Fitting a Minibinder to a DUF1684 Protein

A surface that mixes aromatic rings with charged loops poses two problems at once. A binder must shield the rings from water, yet it must also supply partners for the polar groups it buries along the way. A site on a bacterial DUF1684 domain-containing protein posed both problems to a helical minibinder of 64 residues. All structures and binding changes described here were computed, not measured.

Target sequence: MSGCGRRPAEDLSQANDPVVRARKEKDQAFRSGPDSPLPEEERGRFRGLEYFPVSPQYQFRVKLARYERPLELRMATNTSEERRALRYGYFEFQLQGKTCRLQVYKVFEDNESGGSSLFIPFRDATSGRETYGGGRYIDLAENTTGIYDLDLNRAYNPFCAYGRDYSCPLPPSENTLPAAVLAGEKVHRRGF

Starting binder: KKTFKELKRIVWRYSMGNQNKNMLFFRAYRLLQEAQRDPKKRKKLIKELRKVAKEILRIYRKKQ

The predicted pose of the binder on its target:
Amino acid sequence: MSGCGRRPAEDLSQANDPVVRARKEKDQAFRSGPDSPLPEEERGRFRGLEYFPVSPQYQFRVKLARYERPLELRMATNTSEERRALRYGYFEFQLQGKTCRLQVYKVFEDNESGGSSLFIPFRDATSGRETYGGGRYIDLAENTTGIYDLDLNRAYNPFCAYGRDYSCPLPPSENTLPAAVLAGEKVHRRGF
Amino acid sequence: KKTFKELKRIVWRYSMGNQNKNMLFFRAYRLLQEAQRDPKKRKKLIKELRKVAKEILRIYRKKQ
Repeated sequence: MSGCGRRPAEDLSQANDPVVRARKEKDQAFRSGPDSPLPEEERGRFRGLEYFPVSPQYQFRVKLARYERPLELRMATNTSEERRALRYGYFEFQLQGKTCRLQVYKVFEDNESGGSSLFIPFRDATSGRETYGGGRYIDLAENTTGIYDLDLNRAYNPFCAYGRDYSCPLPPSENTLPAAVLAGEKVHRRGF
Repeated sequence: KKTFKELKRIVWRYSMGNQNKNMLFFRAYRLLQEAQRDPKKRKKLIKELRKVAKEILRIYRKKQ
């Protein structure tokens, strides 16, 4: 069912690249927004979040393989807290000649499966080196076709990557990719 | 009135799959952490957190 693991390349160096624009908007919100996670004394020194360059080799068009009976689980965090989730389905794709699989989760509510939001926490070969050791996240909105643009260039850091004592979901071990994902947000280094 | 534990659960539940779409989750997480760390401000911070959780529910919980 998974076709080509890579979309045709386009030169997206233009300022209107949706990923590049979203990155600039996030930097603005971090630097000056009312909800910035940065302390006021650090905002003047903030030079932007660090990212790998956008690369088409990390963009995939994939079909969500849905589980008939989604497994309820308690997802670990970096604290003693756990998060309830449903293991909803998975994607398969080819990266660097390897078959990769990512489990896809939904928000659990007390009396129903999740809403329309799909949550993909993952680690890869860069975790704890070029990228945050607690893993990174991809969000998707559930659609009616079951076909998604999975773009690893959109991988972003959990809030925990920004130096606070937050409680953040850790990727289940099954969502550790066997390849280096040189795409998305890099580890945040606090300035001096 | 919802308890601090219930408010925390609302923030956590809806941040999964939505965290990067809405900076309100950064505000919510900051309020949770500050309320846990600062007992002198906790009551005021929980009041603010109730407003944030109500907005999260308005945006992300579907009505039937």

Each trial changed the parent sequence, meaning the best binder up to that point.

Trial 1 changed F to P at position 26, in the binder's second helix, and was predicted to strongly disfavor complex formation. The parent's ring lay against target F30, P37, F159 and Y162, whereas the variant could not be placed reliably. Proline lacks both the aromatic ring and the backbone NH used in helical hydrogen bonding, so packing and helix shape may both have suffered.

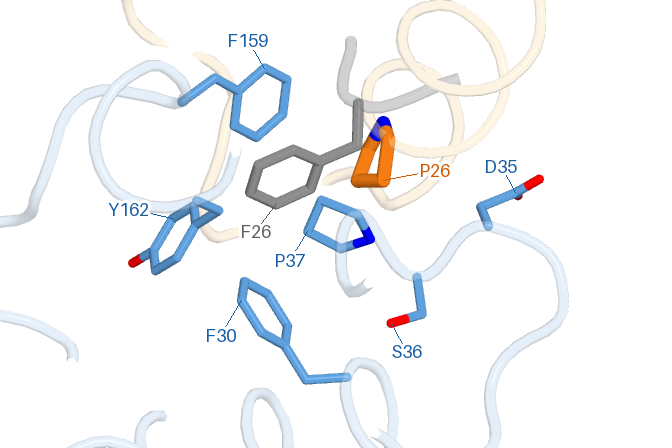
F to P at binder position 26, with the old side chain gray, the new one orange, and target residues including F30, P37, F159 and Y162 blue. Each close-up shows one of several predicted models, with close polar atoms joined by dashes; the description keeps to bonds found in a majority of the models.

Trial 2 combined R to V at position 13 with E to K at position 55, and predicted affinity climbed. In the first helix, binder R13 had touched target V107 and E109, while valine met F108, E109 and E112. Binder R9 gained a salt bridge to target E109 and binder Y14 reached target E112, although binder Y29 lost its hydrogen bond to target R83. Position 55, in the third helix, made no lasting contact with either side chain. The contacts pointed toward valine, but the trial did not separate the changes. Both entered the parent sequence.

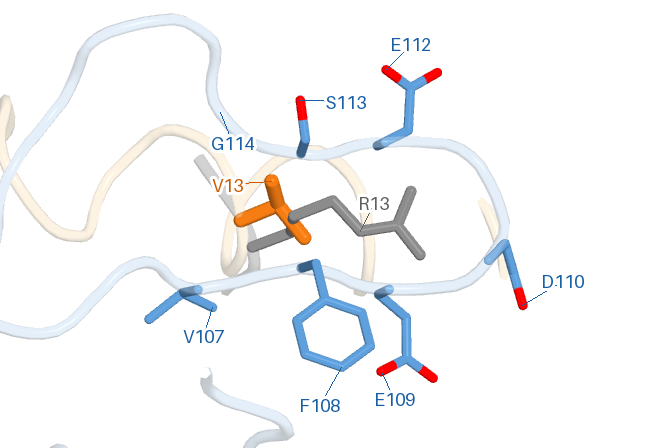
R to V at binder position 13, beside target V107, F108, E109 and E112.

In trial 3, with F to L at position 26 in place, modelled binding fell steeply. Leucine kept target P37 and F159 and added D35, but no longer reached F30 or Y162. A new hydrogen bond from the backbone of binder G17 to target D139 did not compensate. Hydrophobicity alone seemed insufficient where a broad, flat ring had spanned several aromatic partners.

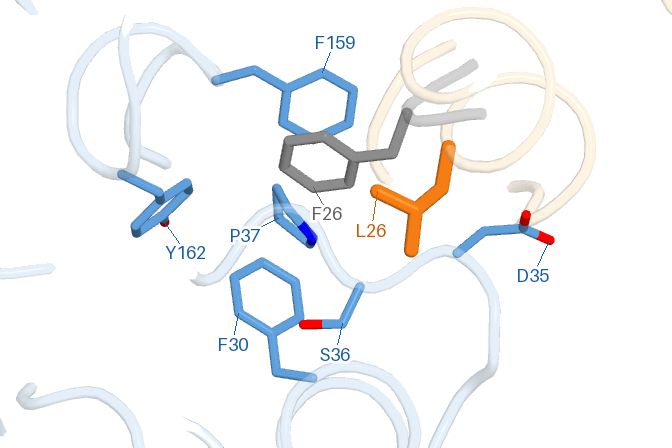
F to L at binder position 26, with target F30, D35, P37, F159 and Y162.

Trial 4 paired M to L at position 23 with F to L at position 25, rendering the binder much less sticky in the prediction. In the parent's second helix, M23 rested on target A29 and F30, and F25 on target F159. No dependable complex emerged for the variant. Branched leucine may have been a poor substitute for the flexible methionine, the flat ring, or both.

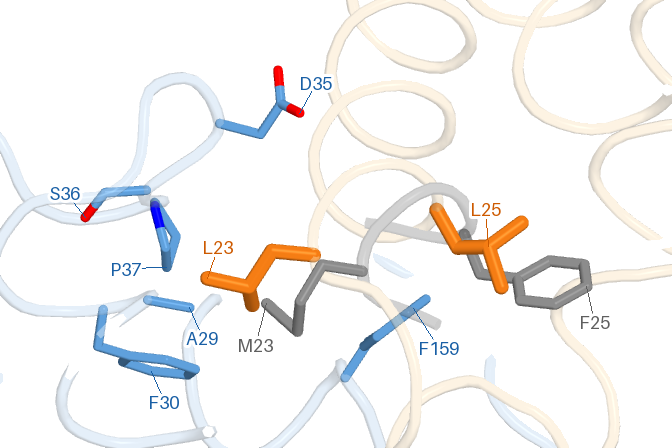
M to L at binder position 23 and F to L at position 25, near target A29, F30 and F159.

Trial 5 repeated F to P at position 26, and the prediction was much worse binding. The parent's contacts with target F30, P37, F159 and Y162 again gave way to an uncertain placement. The changes adopted in trial 2 had not made proline tolerable.

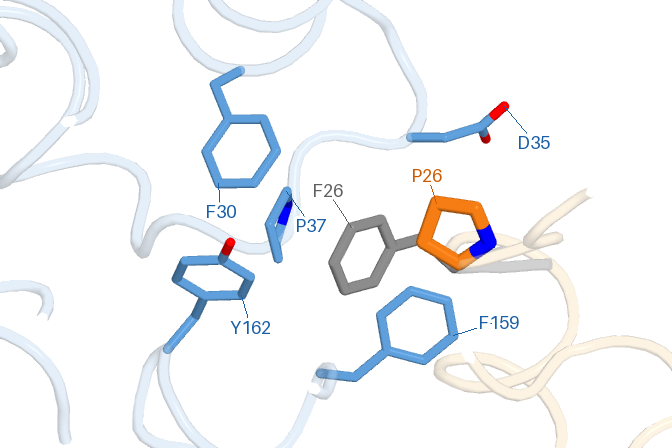
F to P at binder position 26, laid onto the earlier design's pose beside target F30, P37, F159 and Y162.

Trial 6, W to Y at position 12 with F to L at position 25, was computed to be strongly affinity-reducing. Binder W12, in the first helix, had lain against target E81 and R83, and binder F25 against target F159. The variant had no reliable bound structure. Leucine at position 25 had now appeared in two large losses, which raised suspicion without isolating its effect.

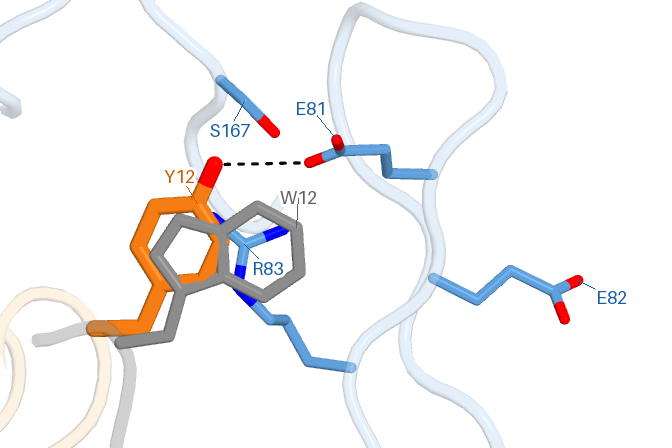
W to Y at binder position 12, near target E81, R83 and S167.

In trial 7, R to S at position 9 with G to P at position 17 seemed, in the model, to strongly disfavor complex formation. Serine still touched target E109 but could not keep the salt bridge. In the binder's loop, glycine had grazed target S117, L118, F119 and D139. Proline pressed on S117, and binder N18 lost its hydrogen bond to that residue. The lost charge, the stiffened loop or both could have been responsible.

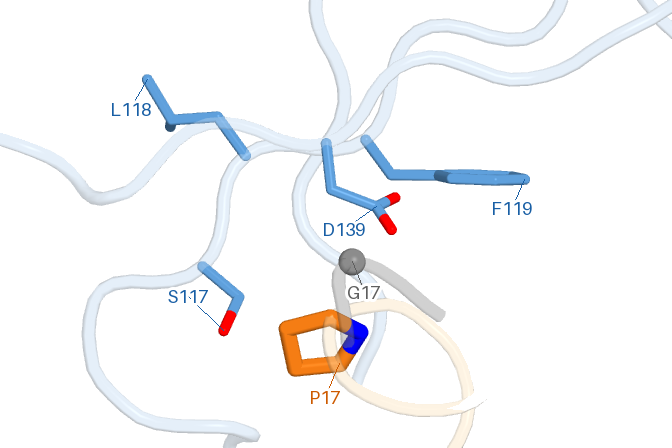
G to P at binder position 17, with target S117, L118, F119 and D139.

When trial 8 changed V back to R at position 13, predicted affinity dropped sharply. Valine had fitted against target F108, E109 and E112, but the variant could not be positioned with confidence. This single change supported valine at that site, despite the nearby acids that might have welcomed arginine. The contacts did not explain why placement failed, since the starting binder also carried R13.

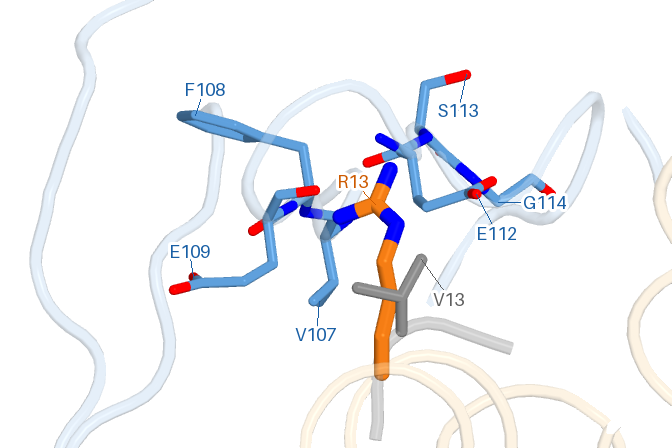
V to R at binder position 13, laid onto the earlier design's pose near target F108, E109 and E112.

With Y to S at position 14 and R to K at position 37 in trial 9, computed binding fell far below the parent's. Binder Y14 had hydrogen-bonded to target E112 and lain against G114. Binder R37 had formed a salt bridge with target D165, close to the like-charged R164. The variant gave no trustworthy complex. Serine's much shorter reach was a plausible cause, although lysine, which keeps the charge but alters its geometry, could not be cleared.

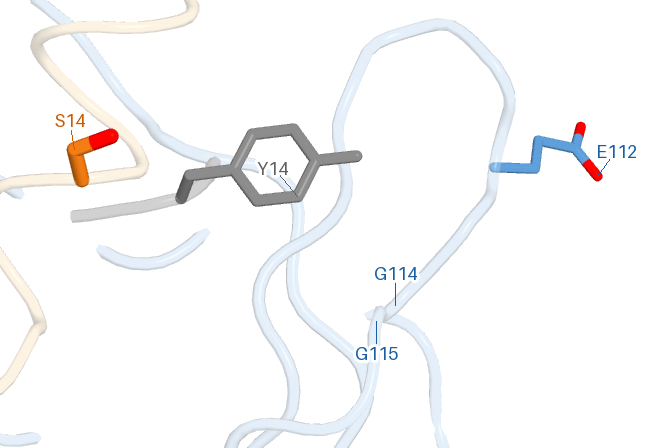
Y to S at binder position 14, beside target E112, G114 and G115.

In trial 10, N to Y at position 18 and R to K at position 27 were predicted to make the binder far less sticky. The parent's loop residue N18 hydrogen-bonded to target S117, and its R27 paired with target D35. The variant's placement was unresolved. Tyrosine may have crowded the loop, or lysine may have made a poorer ion pair.

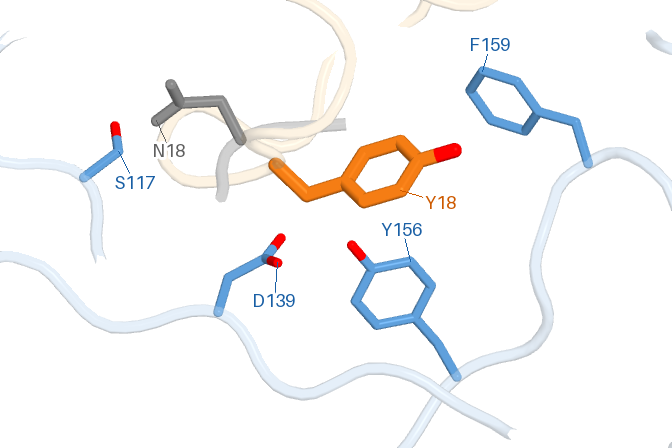
N to Y at binder position 18, laid onto the earlier design's pose with target S117, D139, Y156 and F159.

For trial 11, W to Y at position 12 with Y to N at position 29, the prediction was better binding. Binder Y12 kept tryptophan's contacts with target E81 and R83 and added a hydrogen bond to E81. Binder N29, in the second helix, stayed against target F159 and Y166 and gained a hydrogen bond to the backbone of S167. Binder F26 and R30 also engaged target Y166, while binder Y14 lost some packing and binder M23 shifted from target A29 to D35. Adding hydrogen bonds while keeping the same neighbors plausibly helped, though neither change could be credited alone. Both were carried forward, and the acceptance of Y12 here cast further suspicion on L25 in trial 6.

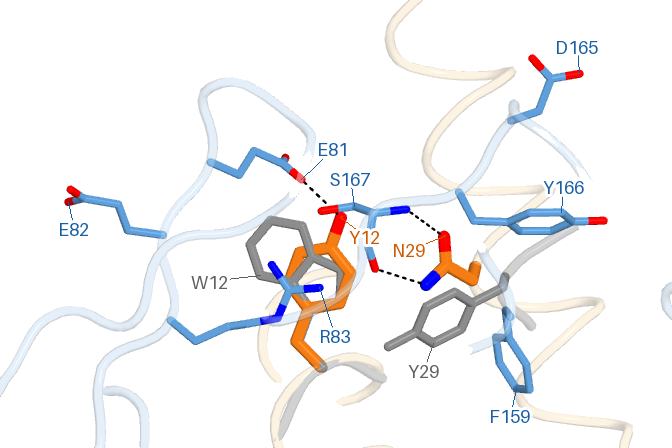
W to Y at binder position 12 and Y to N at position 29, with target E81, R83, F159, Y166 and S167.

Trial 12 made F to P at position 26 in the new parent sequence, and the change was computed to strongly disfavor complex formation. The ring had been lying on target P37, F159 and Y166, and with proline the binder again found no settled position. Lost aromatic packing and a disturbed helix remained the likely reasons.

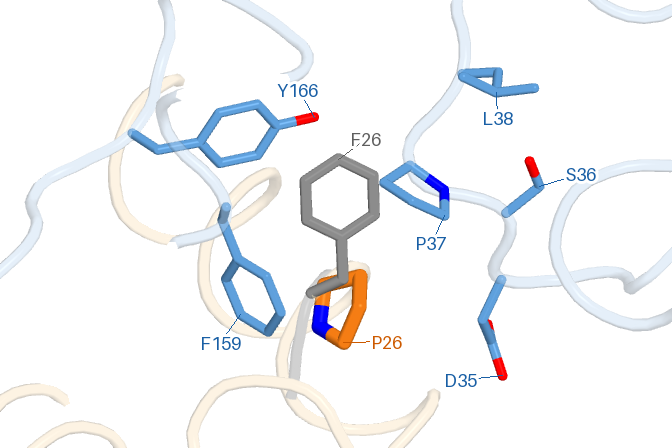
F to P at binder position 26, laid onto the earlier design's pose near target P37, F159 and Y166.

Where trial 13 made Y to M at position 12 and N to F at position 20, expected affinity dropped steeply. Binder Y12 had hydrogen-bonded to target E81, while the binder's loop residue N20 had hydrogen-bonded to target K26 and touched Y156. No reliable complex was obtained. Both changes put nonpolar groups where polar ones had served charged partners, so either could have been costly.

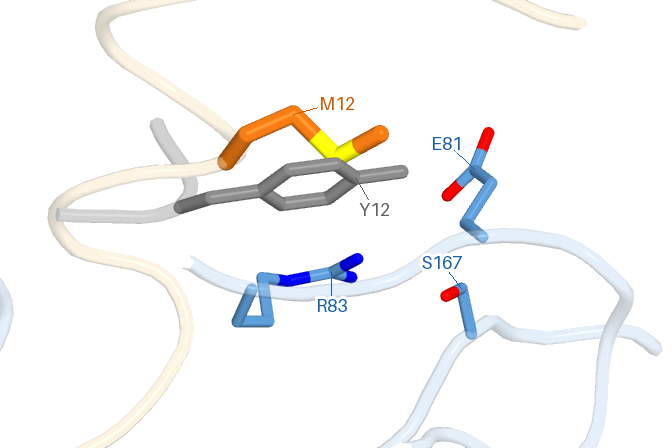
Y to M at binder position 12, beside target E81, R83 and S167.

With L to P at position 24 in trial 14, predicted binding fell. Both residues only brushed target D35. Elsewhere, binder R9, V13 and M16 lost contact with target D110, E112 and P169, respectively, although binder M23 regained target A29. Proline probably acted indirectly, by altering the early part of the second helix.

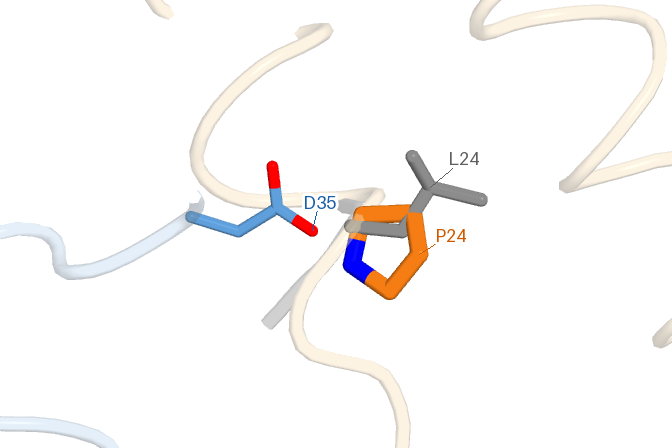
L to P at binder position 24, near target D35.

Trial 15 combined F to G at position 25 with L to Q at position 57, leaving the modelled binder less sticky. Glycine scarcely reached target F159, on which the ring had rested, and glutamine in the third helix lost leucine's faint contact with target E112. Among other shifts, binder M16 left target R83 and binder R9 gained a salt bridge to target E112. The missing ring and glycine's weak preference for helices offered a likely explanation, though the two changes were not tested apart.

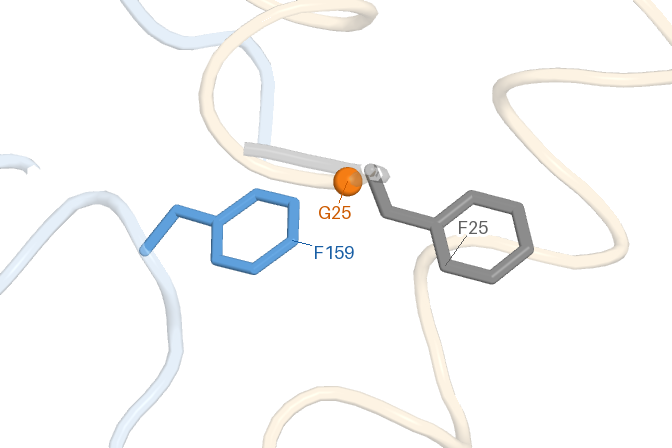
F to G at binder position 25, beside target F159.

Trial 16, N to Q at position 20 with L to A at position 24, was classed by the prediction as affinity-reducing. Glutamine kept the hydrogen bond to target K26 and the contact with Y156, and alanine, like leucine, hardly met target D35. These local contacts did not explain the loss. Farther away, binder R9 lost its salt bridge to target D110 and binder V13 left target E112, which may have outweighed a new hydrogen bond from binder Q19 to the backbone of target N157.

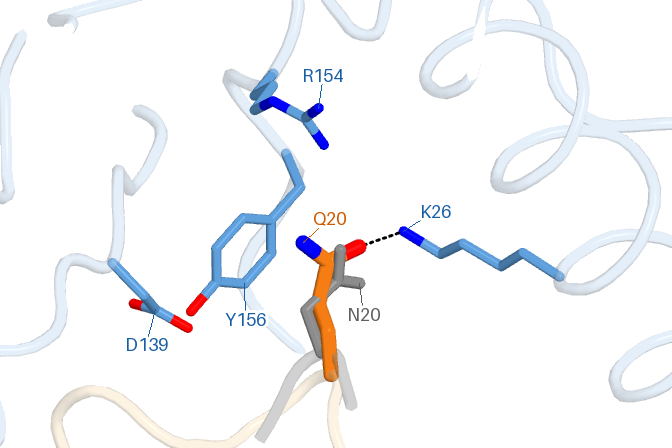
N to Q at binder position 20, with target K26, D139, R154 and Y156.

Relative to the parent sequence, S to T at position 15 in trial 17 was predicted to favor complex formation. Serine, at the end of the first helix, had made no persistent contact, whereas threonine reached target F159. Binder M16 gained target M75, and the backbone of binder N18 hydrogen-bonded to target D139, although binder R9 and V13 gave up some contacts. Threonine's extra methyl group probably supplied nonpolar surface for the target's ring while preserving the hydroxyl. The change was kept.

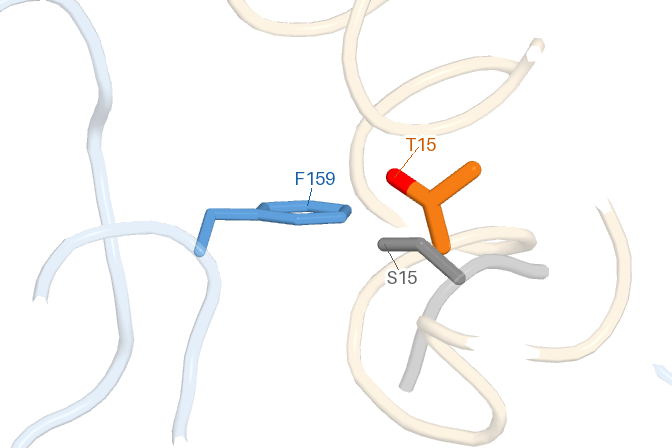
S to T at binder position 15, beside target F159.

The best design came from trial 17 and was predicted to bind far better than the starting binder, with a confidently modelled interface. It carried W to Y at position 12, R to V at position 13, S to T at position 15, Y to N at position 29 and E to K at position 55.

Final binder: KKTFKELKRIVYVYTMGNQNKNMLFFRANRLLQEAQRDPKKRKKLIKELRKVAKKILRIYRKKQ

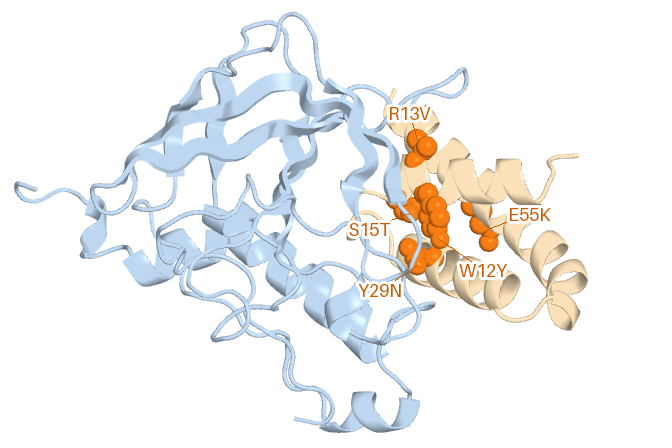
The whole final complex, with the target pale blue, the binder pale orange and the side chains that differ from the start as orange spheres.

For this target, the predictions favored a hydrophobic core built around binder F26, whose ring spanned target F30, P37, F159, Y162 and Y166. Binder T15, Q19, F25 and N29 also gathered around target F159, while the binder's methionines at positions 16 and 23 covered neighboring nonpolar surfaces. Single changes gave the clearest preferences: phenylalanine over leucine or proline at position 26, compact valine over arginine at position 13, and threonine over serine at position 15.

Around that core, the favored binder offered polar groups of suitable reach. Its Y12, N18 and N20 hydrogen-bonded to target E81, S117 and K26, its Y14 and N29 bonded to the target's backbone, and its R9 and R27 paired with target D110 and D35. These preferences were less certain because they came from paired changes. The predictions argued against proline in the second helix and, more tentatively, against stiffening the loop at position 17, removing the rings at positions 14 and 25, or replacing the loop's asparagines with bulky aromatic residues.